# Nanobody variants against the putative HTH-type transcriptional regulator BadM

The target is the putative HTH-type transcriptional regulator BadM from Alphaproteobacteria.

Target sequence: MKLQKATRCALFAVLELAADPARQLSANEIAEKFGISTNHLAKVLRSLGRVGLVEAVRGAGGGYRFSGNARRTTLLDVIQLFETIDPIAQGEREDGDDTPEGQGLCRVLTEIEDTARATFASISLDTMLKLVSRYR

Starting nanobody (VHH), numbered sequentially along the chain: EVQLVESGGRLVRTGGSLRLSCAASGSTSSVFLMGWFRQAPGKEREVVALIHFIIDDTWHADFVKGRFTISRDNAKNTVYLQMNSLKPEDTAVYYCAARRVGGGHDYWGQGTQVTVSS

Folding the sequences together gives this model.
């Protein structure tokens, strides 16, 4: 499974900030740690701010701080902010879809997607932070 | 909590136009996706149109493409469905729905009846 670049950046930023909600970090500091574009990350942080997951700290020093709820926010919540409207966009016809084999394949792929969605929905940011701590 | 109130459903003639409104209230700041669904008698509920607030993307089902347009008014937390060239098969209860970050579930309005006569 591949996540879009914006989605990966958002997950990294949210997890980094949620690890210590009292700490503030600049977009530069976060981008340097993960080896990502500061301009791209700044756009992602702005979007996270619009939904209340992070907040920009005003004044000299600047930066961002986690402002969400790590126990109630899931990986799926963050993923859905940056992924296109996928299930509805599947109106596009693929070669072979009208055959019994195409219909069978579609059913299997839908079940795999539903399982992945359920898995992401079951993992809170808090749970993810505990997992991440195992690699330190 | 998010509360959704639909309005604008009524009886119209084939070929007519109608605009539905959905006003959102409560904890709306974390809402990132809203849309319109419909359910005709004896049929399953189906998605009509969606609007994504973060990536500024809209989507319309093929059966309404070119006829229906979803839009929003940021100042009033209101989403609209402009319905043109109405057909009898558009007759249904139309529901507004919303998804917010950390909500755990989708929020639904009570629905508004649209009836298109021959």
């Amino acid at each position: 499974m591949k996540l879009q670049k914006a989605t990966r950046c958002a997950l990294f930023a949210v997890l980094e900030l949620a690890a210590d909600p009292a700490r503030q970090l600049s977009a530069n500091e976060i981008a340097e740690k993960f080896g990502i574009s500061t301009n791209h990350l700044a756009k992602v942080l702005r979007s996270l701010g619009r939904v209340g997951l992070v907040e920009a700290v005003r004044g000299a020093g600047g930066g961002y701080r986690f402002s969400g709820n790590a126990r109630r926010t899931t990986l799926l919540d963050v993923i859905q902010l940056f992924e296109t409207i996928d299930p509805i966009a599947q109106g596009e016809r693929e070669d072979g879809d009208d055959t019994p084999e195409g219909q069978g394949l579609c059913r299997v792929l839908t079940e795999i997607e539903d399982t992945a969605r359920a898995t992401f929905a079951s993992i809170s940011l808090d749970t993810m932070l505990k997992l991440v701590s195992r690699y330190r | 909590e998010v509360q959704l109130v639909e309005s604008g459903g009524r009886l119209v003639r084939t070929g007519g136009s109608l605009r539905l409104s959905c006003a959102a209230s409560g904890s709306t700041s974390s809402v990132f996706l809203m849309g319109w669904f419909r359910q005709a008698p004896g049929k399953e509920r189906e998605v009509v149109a969606l609007i994504h607030f973060i990536i500024d993307d809209t989507w319309h089902a093929d059966f309404v493409k070119g006829r229906f347009t979803i839009s929003r008014d940021n100042a009033k937390n209101t989403v609209y469905l402009q319905m043109n060239s109405l057909k009898p098969e558009d007759t249904a209860v139309y529901y507004c729905a919303a998804r917010r970050v950390g909500g755990g579930h989708d929020y639904w309005g009570q629905g508004t009846q649209v009836t298109v006569s021959s």

All structures and binding outcomes described here are computed predictions, not measurements.

## F32H

Against the starting design, which is the first reference, F32H is predicted to lose heavily on binding. F32 in CDR1 rests against target Q80 and L81, whereas the mutant has no reliable bound pose. The smaller, more polar histidine ring probably makes a poor partner for the leucine.

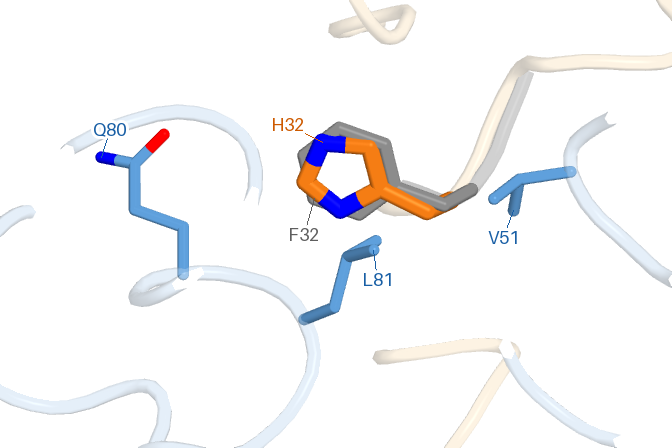
F32H near target V51, Q80 and L81, with the old side chain in gray, the new one in orange and target residues in blue. These views use one predicted model apiece and draw its polar contacts as dashes; the description keeps to bonds found in a majority of the models.

## H52N and H105Y

The predicted binding outlook for H52N with H105Y is neutral. H52 in CDR2 hydrogen-bonds to the target Q80 backbone and contacts L81 and I85, while N52 bonds to target T84 and the L81 backbone. Neither residue at CDR3 position 105 holds a lasting contact. The pose shifts: binder L50 and I54 gain target T84 and S47, respectively, but binder L33 leaves I85 and V101 leaves target L53 and L81. These exchanges appear to cancel, and the reference stands.

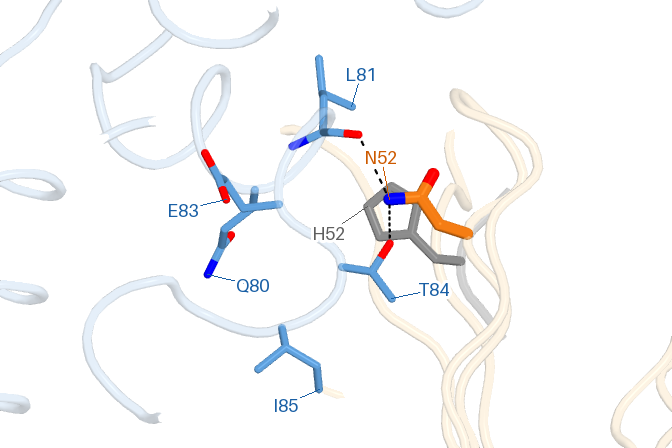
H52N beside target Q80, L81, T84 and I85.

## G102Y

G102Y is predicted to be binding-neutral. The backbone of G102 in CDR3 hydrogen-bonds to target D77. Tyrosine gives up this bond and lies against target L53, while binder I55 gains contact with target T84. The added packing may simply offset the lost bond, and glycine is retained.

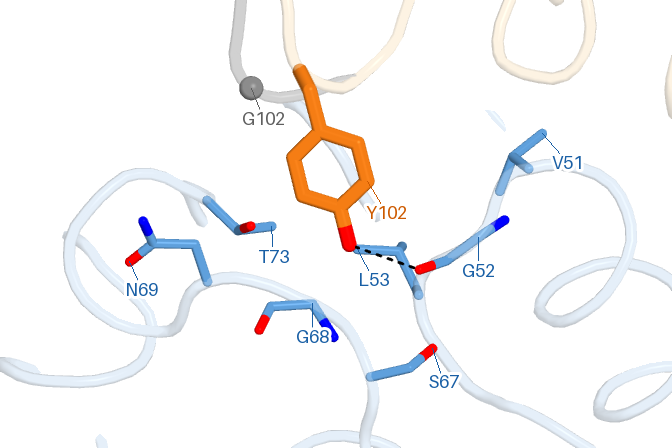
G102Y with target V51, G52, L53 and T73.

## S29R

Against the target, the S29R mutant is predicted to perform better than the reference. S29 in CDR1 only grazes target R50 and V51. Arginine hydrogen-bonds to the target G49 backbone and rests on G52, suggesting that its length brings a donor to a carbonyl beyond serine's reach. This mutant becomes the reference.

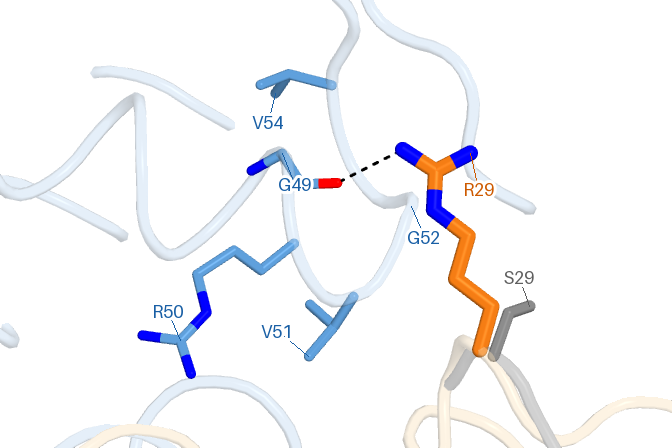
S29R near target G49, R50, V51 and G52.

## G103E

Predicted binding after G103E is sharply reduced. G103 in CDR3 has no persistent target contact, yet the mutant cannot be placed with confidence, so contacts do not explain the result. The loop may need glycine's flexibility or small size.

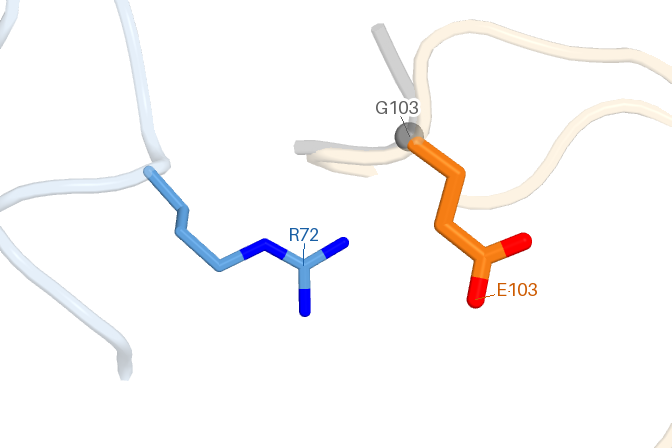
G103E shown with target R72.

## S30K and G102I

The mutant carrying S30K and G102I is predicted to bind far more weakly than the reference. Binder S30 lightly touches target V51 and the G102 backbone bonds to target D77, but no dependable complex emerges once both are replaced. Lysine might crowd CDR1, or the branched isoleucine might strain a backbone that tolerates tyrosine. Their effects cannot be separated.

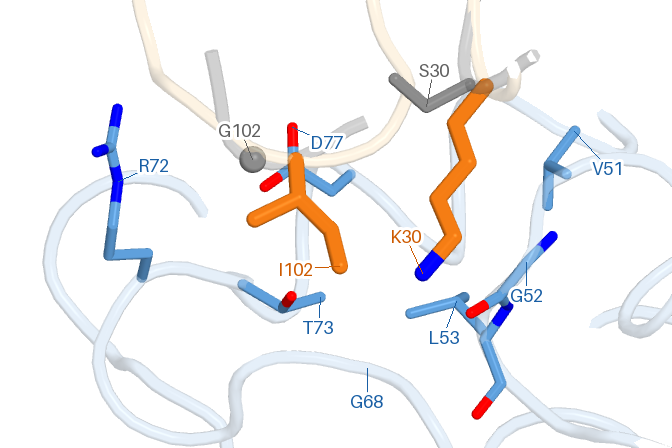
G102I and S30K laid onto the earlier design's pose, with target V51, L53, R72 and D77.

## F53L and T58E

Against the reference, F53L with T58E is expected to lose on binding. Both CDR2 positions keep their contacts: a backbone hydrogen bond from 53 to target R50, and a glancing touch from 58 to target I85. Binder R29 gains target V51 and binder D57 bonds to the I85 backbone, but binder I54 leaves target L81. That hydrophobic loss may outweigh the gains, although neither replacement can be singled out.

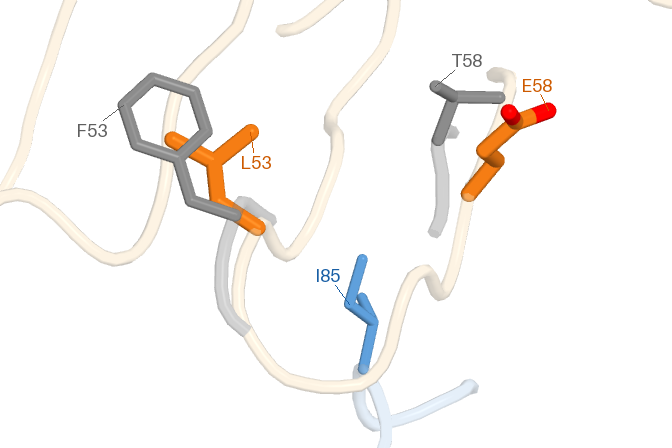
F53L and T58E with target I85.

## R100A

The computed binding outlook for R100A is positive. Arginine and alanine at this CDR3 position both only skim target D77, while binder R29 gains packing against target V51. In the starting model R100 lies near target R72, so relief of charge repulsion is a plausible contributor. R100A joins S29R in the reference.

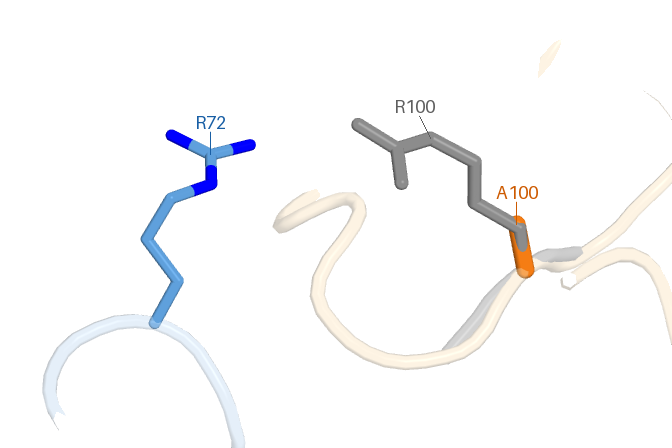
R100A shown with target R72.

## R99N and V101W

R99N with V101W is a large predicted loss for binding. In CDR3, R99 makes marginal contact with target Q80, while V101 nestles among target V51, L53, D77 and L81. The mutant yields no trustworthy pose. Tryptophan is probably too large for the valine's site, though R99N may also contribute.

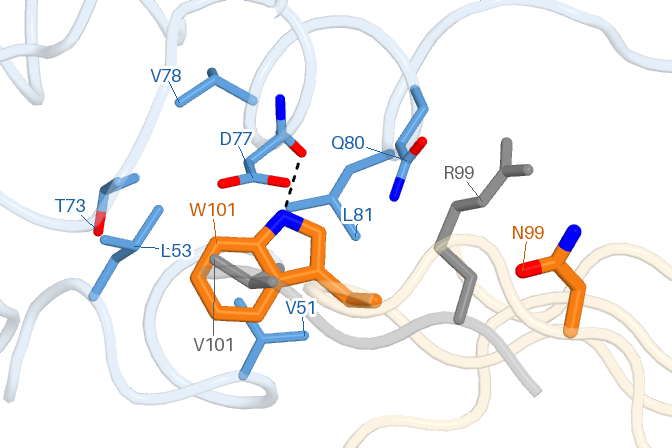
V101W and R99N among target V51, L53, D77, Q80 and L81.

## F53W

The F53W mutant is predicted to perform worse than the reference. Its backbone hydrogen bond to target R50 survives, but binder W59 loses contact with target D86, and binder G102 loses a backbone bond to target R72. The larger ring may disturb the interface indirectly, and phenylalanine stays.

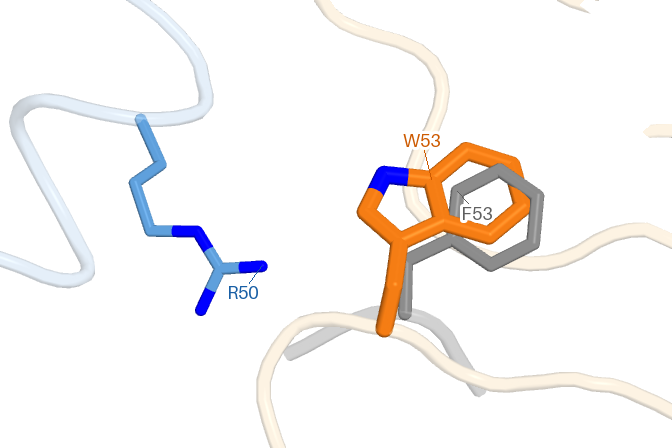
F53W beside target R50.

## R29S

Modelled binding after the reversion R29S is reduced. Serine gives up the bond to the target G49 backbone and the packing against V51 and G52, merely brushing R50 and V51. Binder I54 and W59 also lose target R50 and D86, respectively. Binder R72 no longer sits near the like-charged target R50, but this apparently does not compensate.

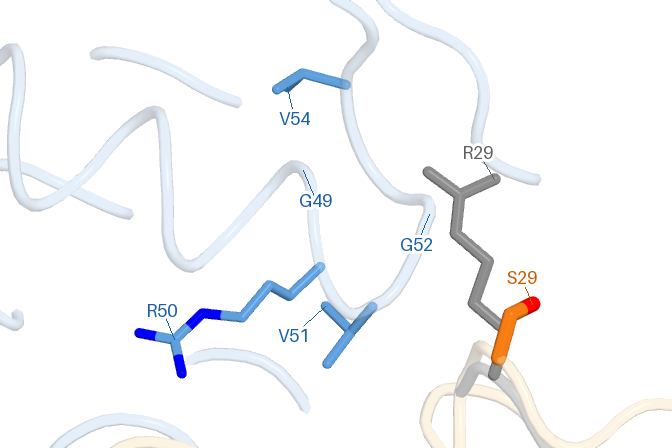
R29S near target G49, R50, V51 and G52.

## S30R

The S30R mutant is expected to bind more weakly than the reference. Like serine, arginine at this CDR1 position hardly engages target V51, and its neighbor R29 loses its own packing there. The long side chain seems to unsettle that neighbor while adding no useful contact.

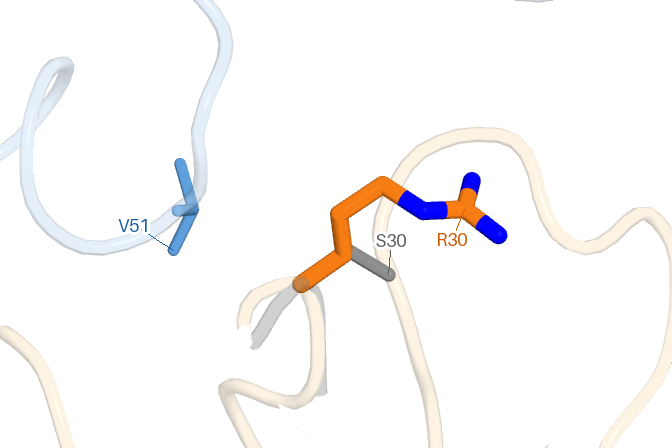
S30R beside target V51.

## S30G and I55V

Against the reference, S30G with I55V is predicted to win on binding. Local contacts are unchanged: position 30 grazes target V51, and position 55 in CDR2 lies against target F82 and T84. Elsewhere, binder L50 gains target Q90, binder D57 bonds to the target I85 backbone, and binder W59 trades contact with target D86 for a hydrogen bond to E92. The smaller residues may let CDR2 settle more favorably, but neither can be credited alone. Both enter the reference.

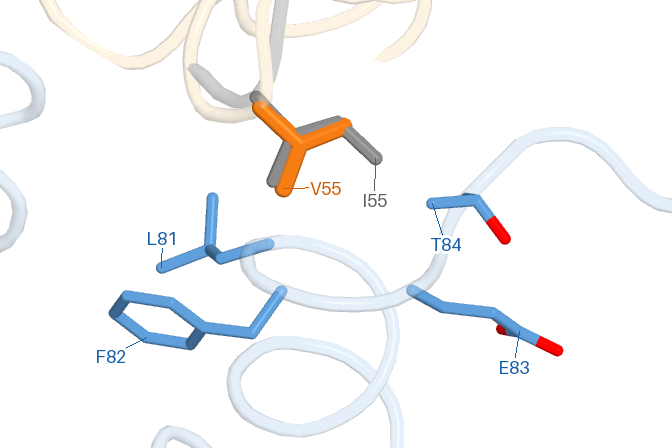
I55V with target L81, F82, E83 and T84.

## G30M

The predicted binding outlook for G30M is strongly negative. Where glycine only skims target V51, methionine packs against target G52. However, binder R29, L50 and V55 lose their contacts with target V51, Q90 and T84, respectively. Together with S30R, this suggests that bulk at position 30 displaces more valuable contacts.

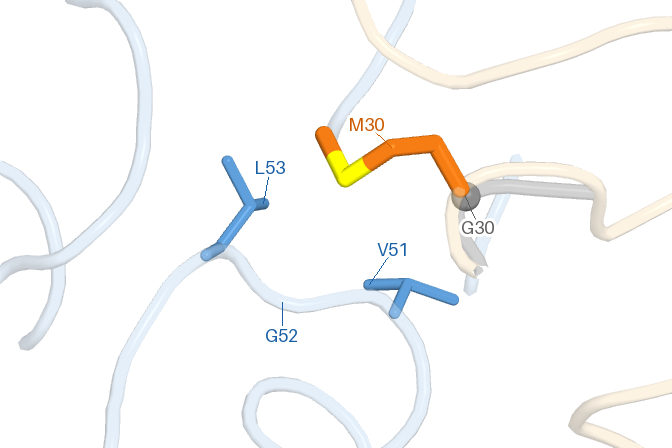
G30M near target V51, G52 and L53.

## H52L

H52L is a large computed loss for binding. In the reference, H52 hydrogen-bonds to the backbone of target Q80 and L81 and packs against L81 and I85. The leucine side chain cannot form such bonds, and the mutant has no well-defined pose. Since asparagine is tolerated alongside H105Y, hydrogen bonding appears to matter more here than the ring itself.

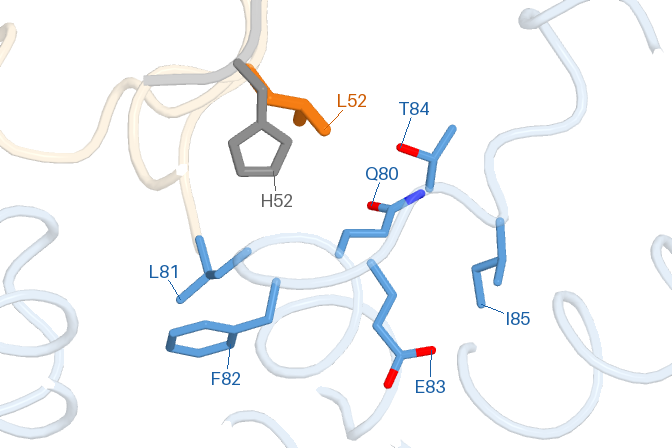
H52L beside target Q80, L81, T84 and I85.

## V101A

Against the target, the V101A mutant is predicted to perform far worse than the reference. Alanine trims the side chain that fits among target V51, L53, D77 and L81, and no reliable complex results. This largely hydrophobic site is probably left underfilled. With the tryptophan-containing mutant, the result suggests a narrow size preference.

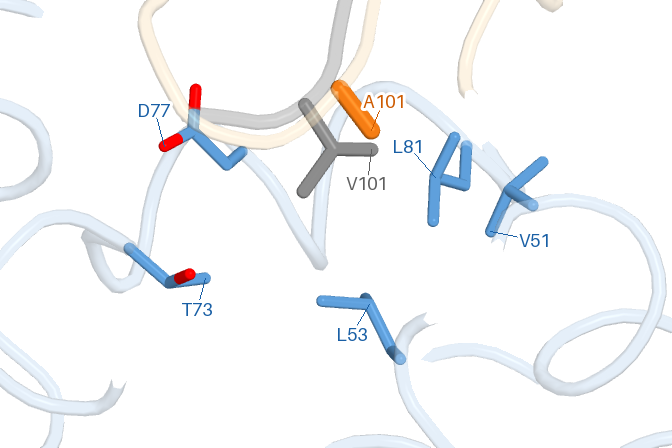
V101A among target V51, L53, D77 and L81.

## R29S and F53N

Predicted binding after R29S with F53N is reduced. Serine again forfeits the bond to target G49 and the close packing against V51 and G52, while N53 preserves the backbone bond to target R50. R29S alone is unfavorable in an earlier reference and could account for this result, leaving the effect of F53N uncertain.

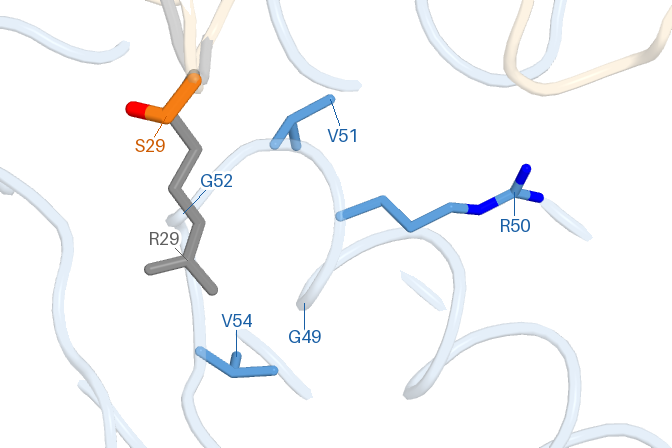
R29S with target G49, R50, V51 and G52.

## R29L and I54L

The mutant carrying R29L and I54L is predicted to bind far more weakly than the reference. L29 still touches target G52 but loses V51 and the bond to G49. In CDR2, L54 keeps target R50, V51 and L81 but no longer reaches F82. Binder L50, V55 and W59 also lose target Q90, T84 and E92, respectively. Both the missing donor and the altered branching may contribute, and neither replacement is kept.

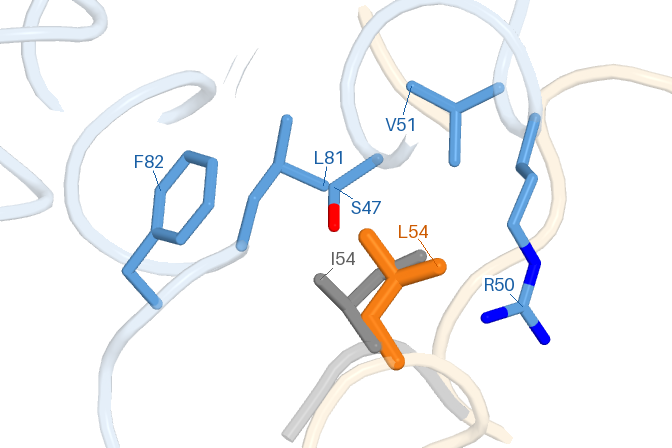
I54L near target S47, R50, V51, L81 and F82.

## S29R, S30G, I55V and R100A together

The best design of the series carries S29R, S30G, I55V and R100A. Its interface is modelled with confidence, and its predicted binding is far better than that of the starting nanobody.

Final sequence: EVQLVESGGRLVRTGGSLRLSCAASGSTRGVFLMGWFRQAPGKEREVVALIHFIVDDTWHADFVKGRFTISRDNAKNTVYLQMNSLKPEDTAVYYCAARAVGGGHDYWGQGTQVTVSS

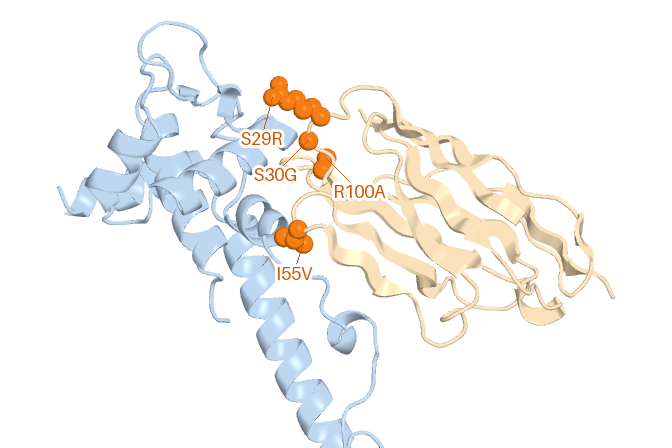
The whole final complex, with the target in pale blue, the binder in pale orange and side chains that differ from the start as orange spheres.

## What the target wants from a binder

The predictions favor a binder that closely covers the hydrophobic surface around target V51, L53, L81 and F82. Binder F32, I54 and V101 carry much of this packing, with V55 alongside. Phenylalanine is preferred to histidine at 32, and valine to alanine at 101. Support for I54 and V55 comes only from paired replacements.

Around this patch, the models favor hydrogen bonds to the target backbone, from a long donor such as arginine at binder position 29 and a polar side chain such as histidine at 52. The binder's own backbone at 53 and 102 bonds to target R50 and D77, and no tested mutant improves on phenylalanine and glycine there. Binder L50, D57 and W59 extend the interface across target I85, P87, Q90 and E92, where binder K65 adds a salt bridge.

Small residues are favored at the margins: glycine or serine at binder position 30, alanine at 100 and glycine at 103. The predictions argue against bulk at 30, leucine at 52, tryptophan at 53, arginine at 100, glutamate at 103 and a marked change of size at 101.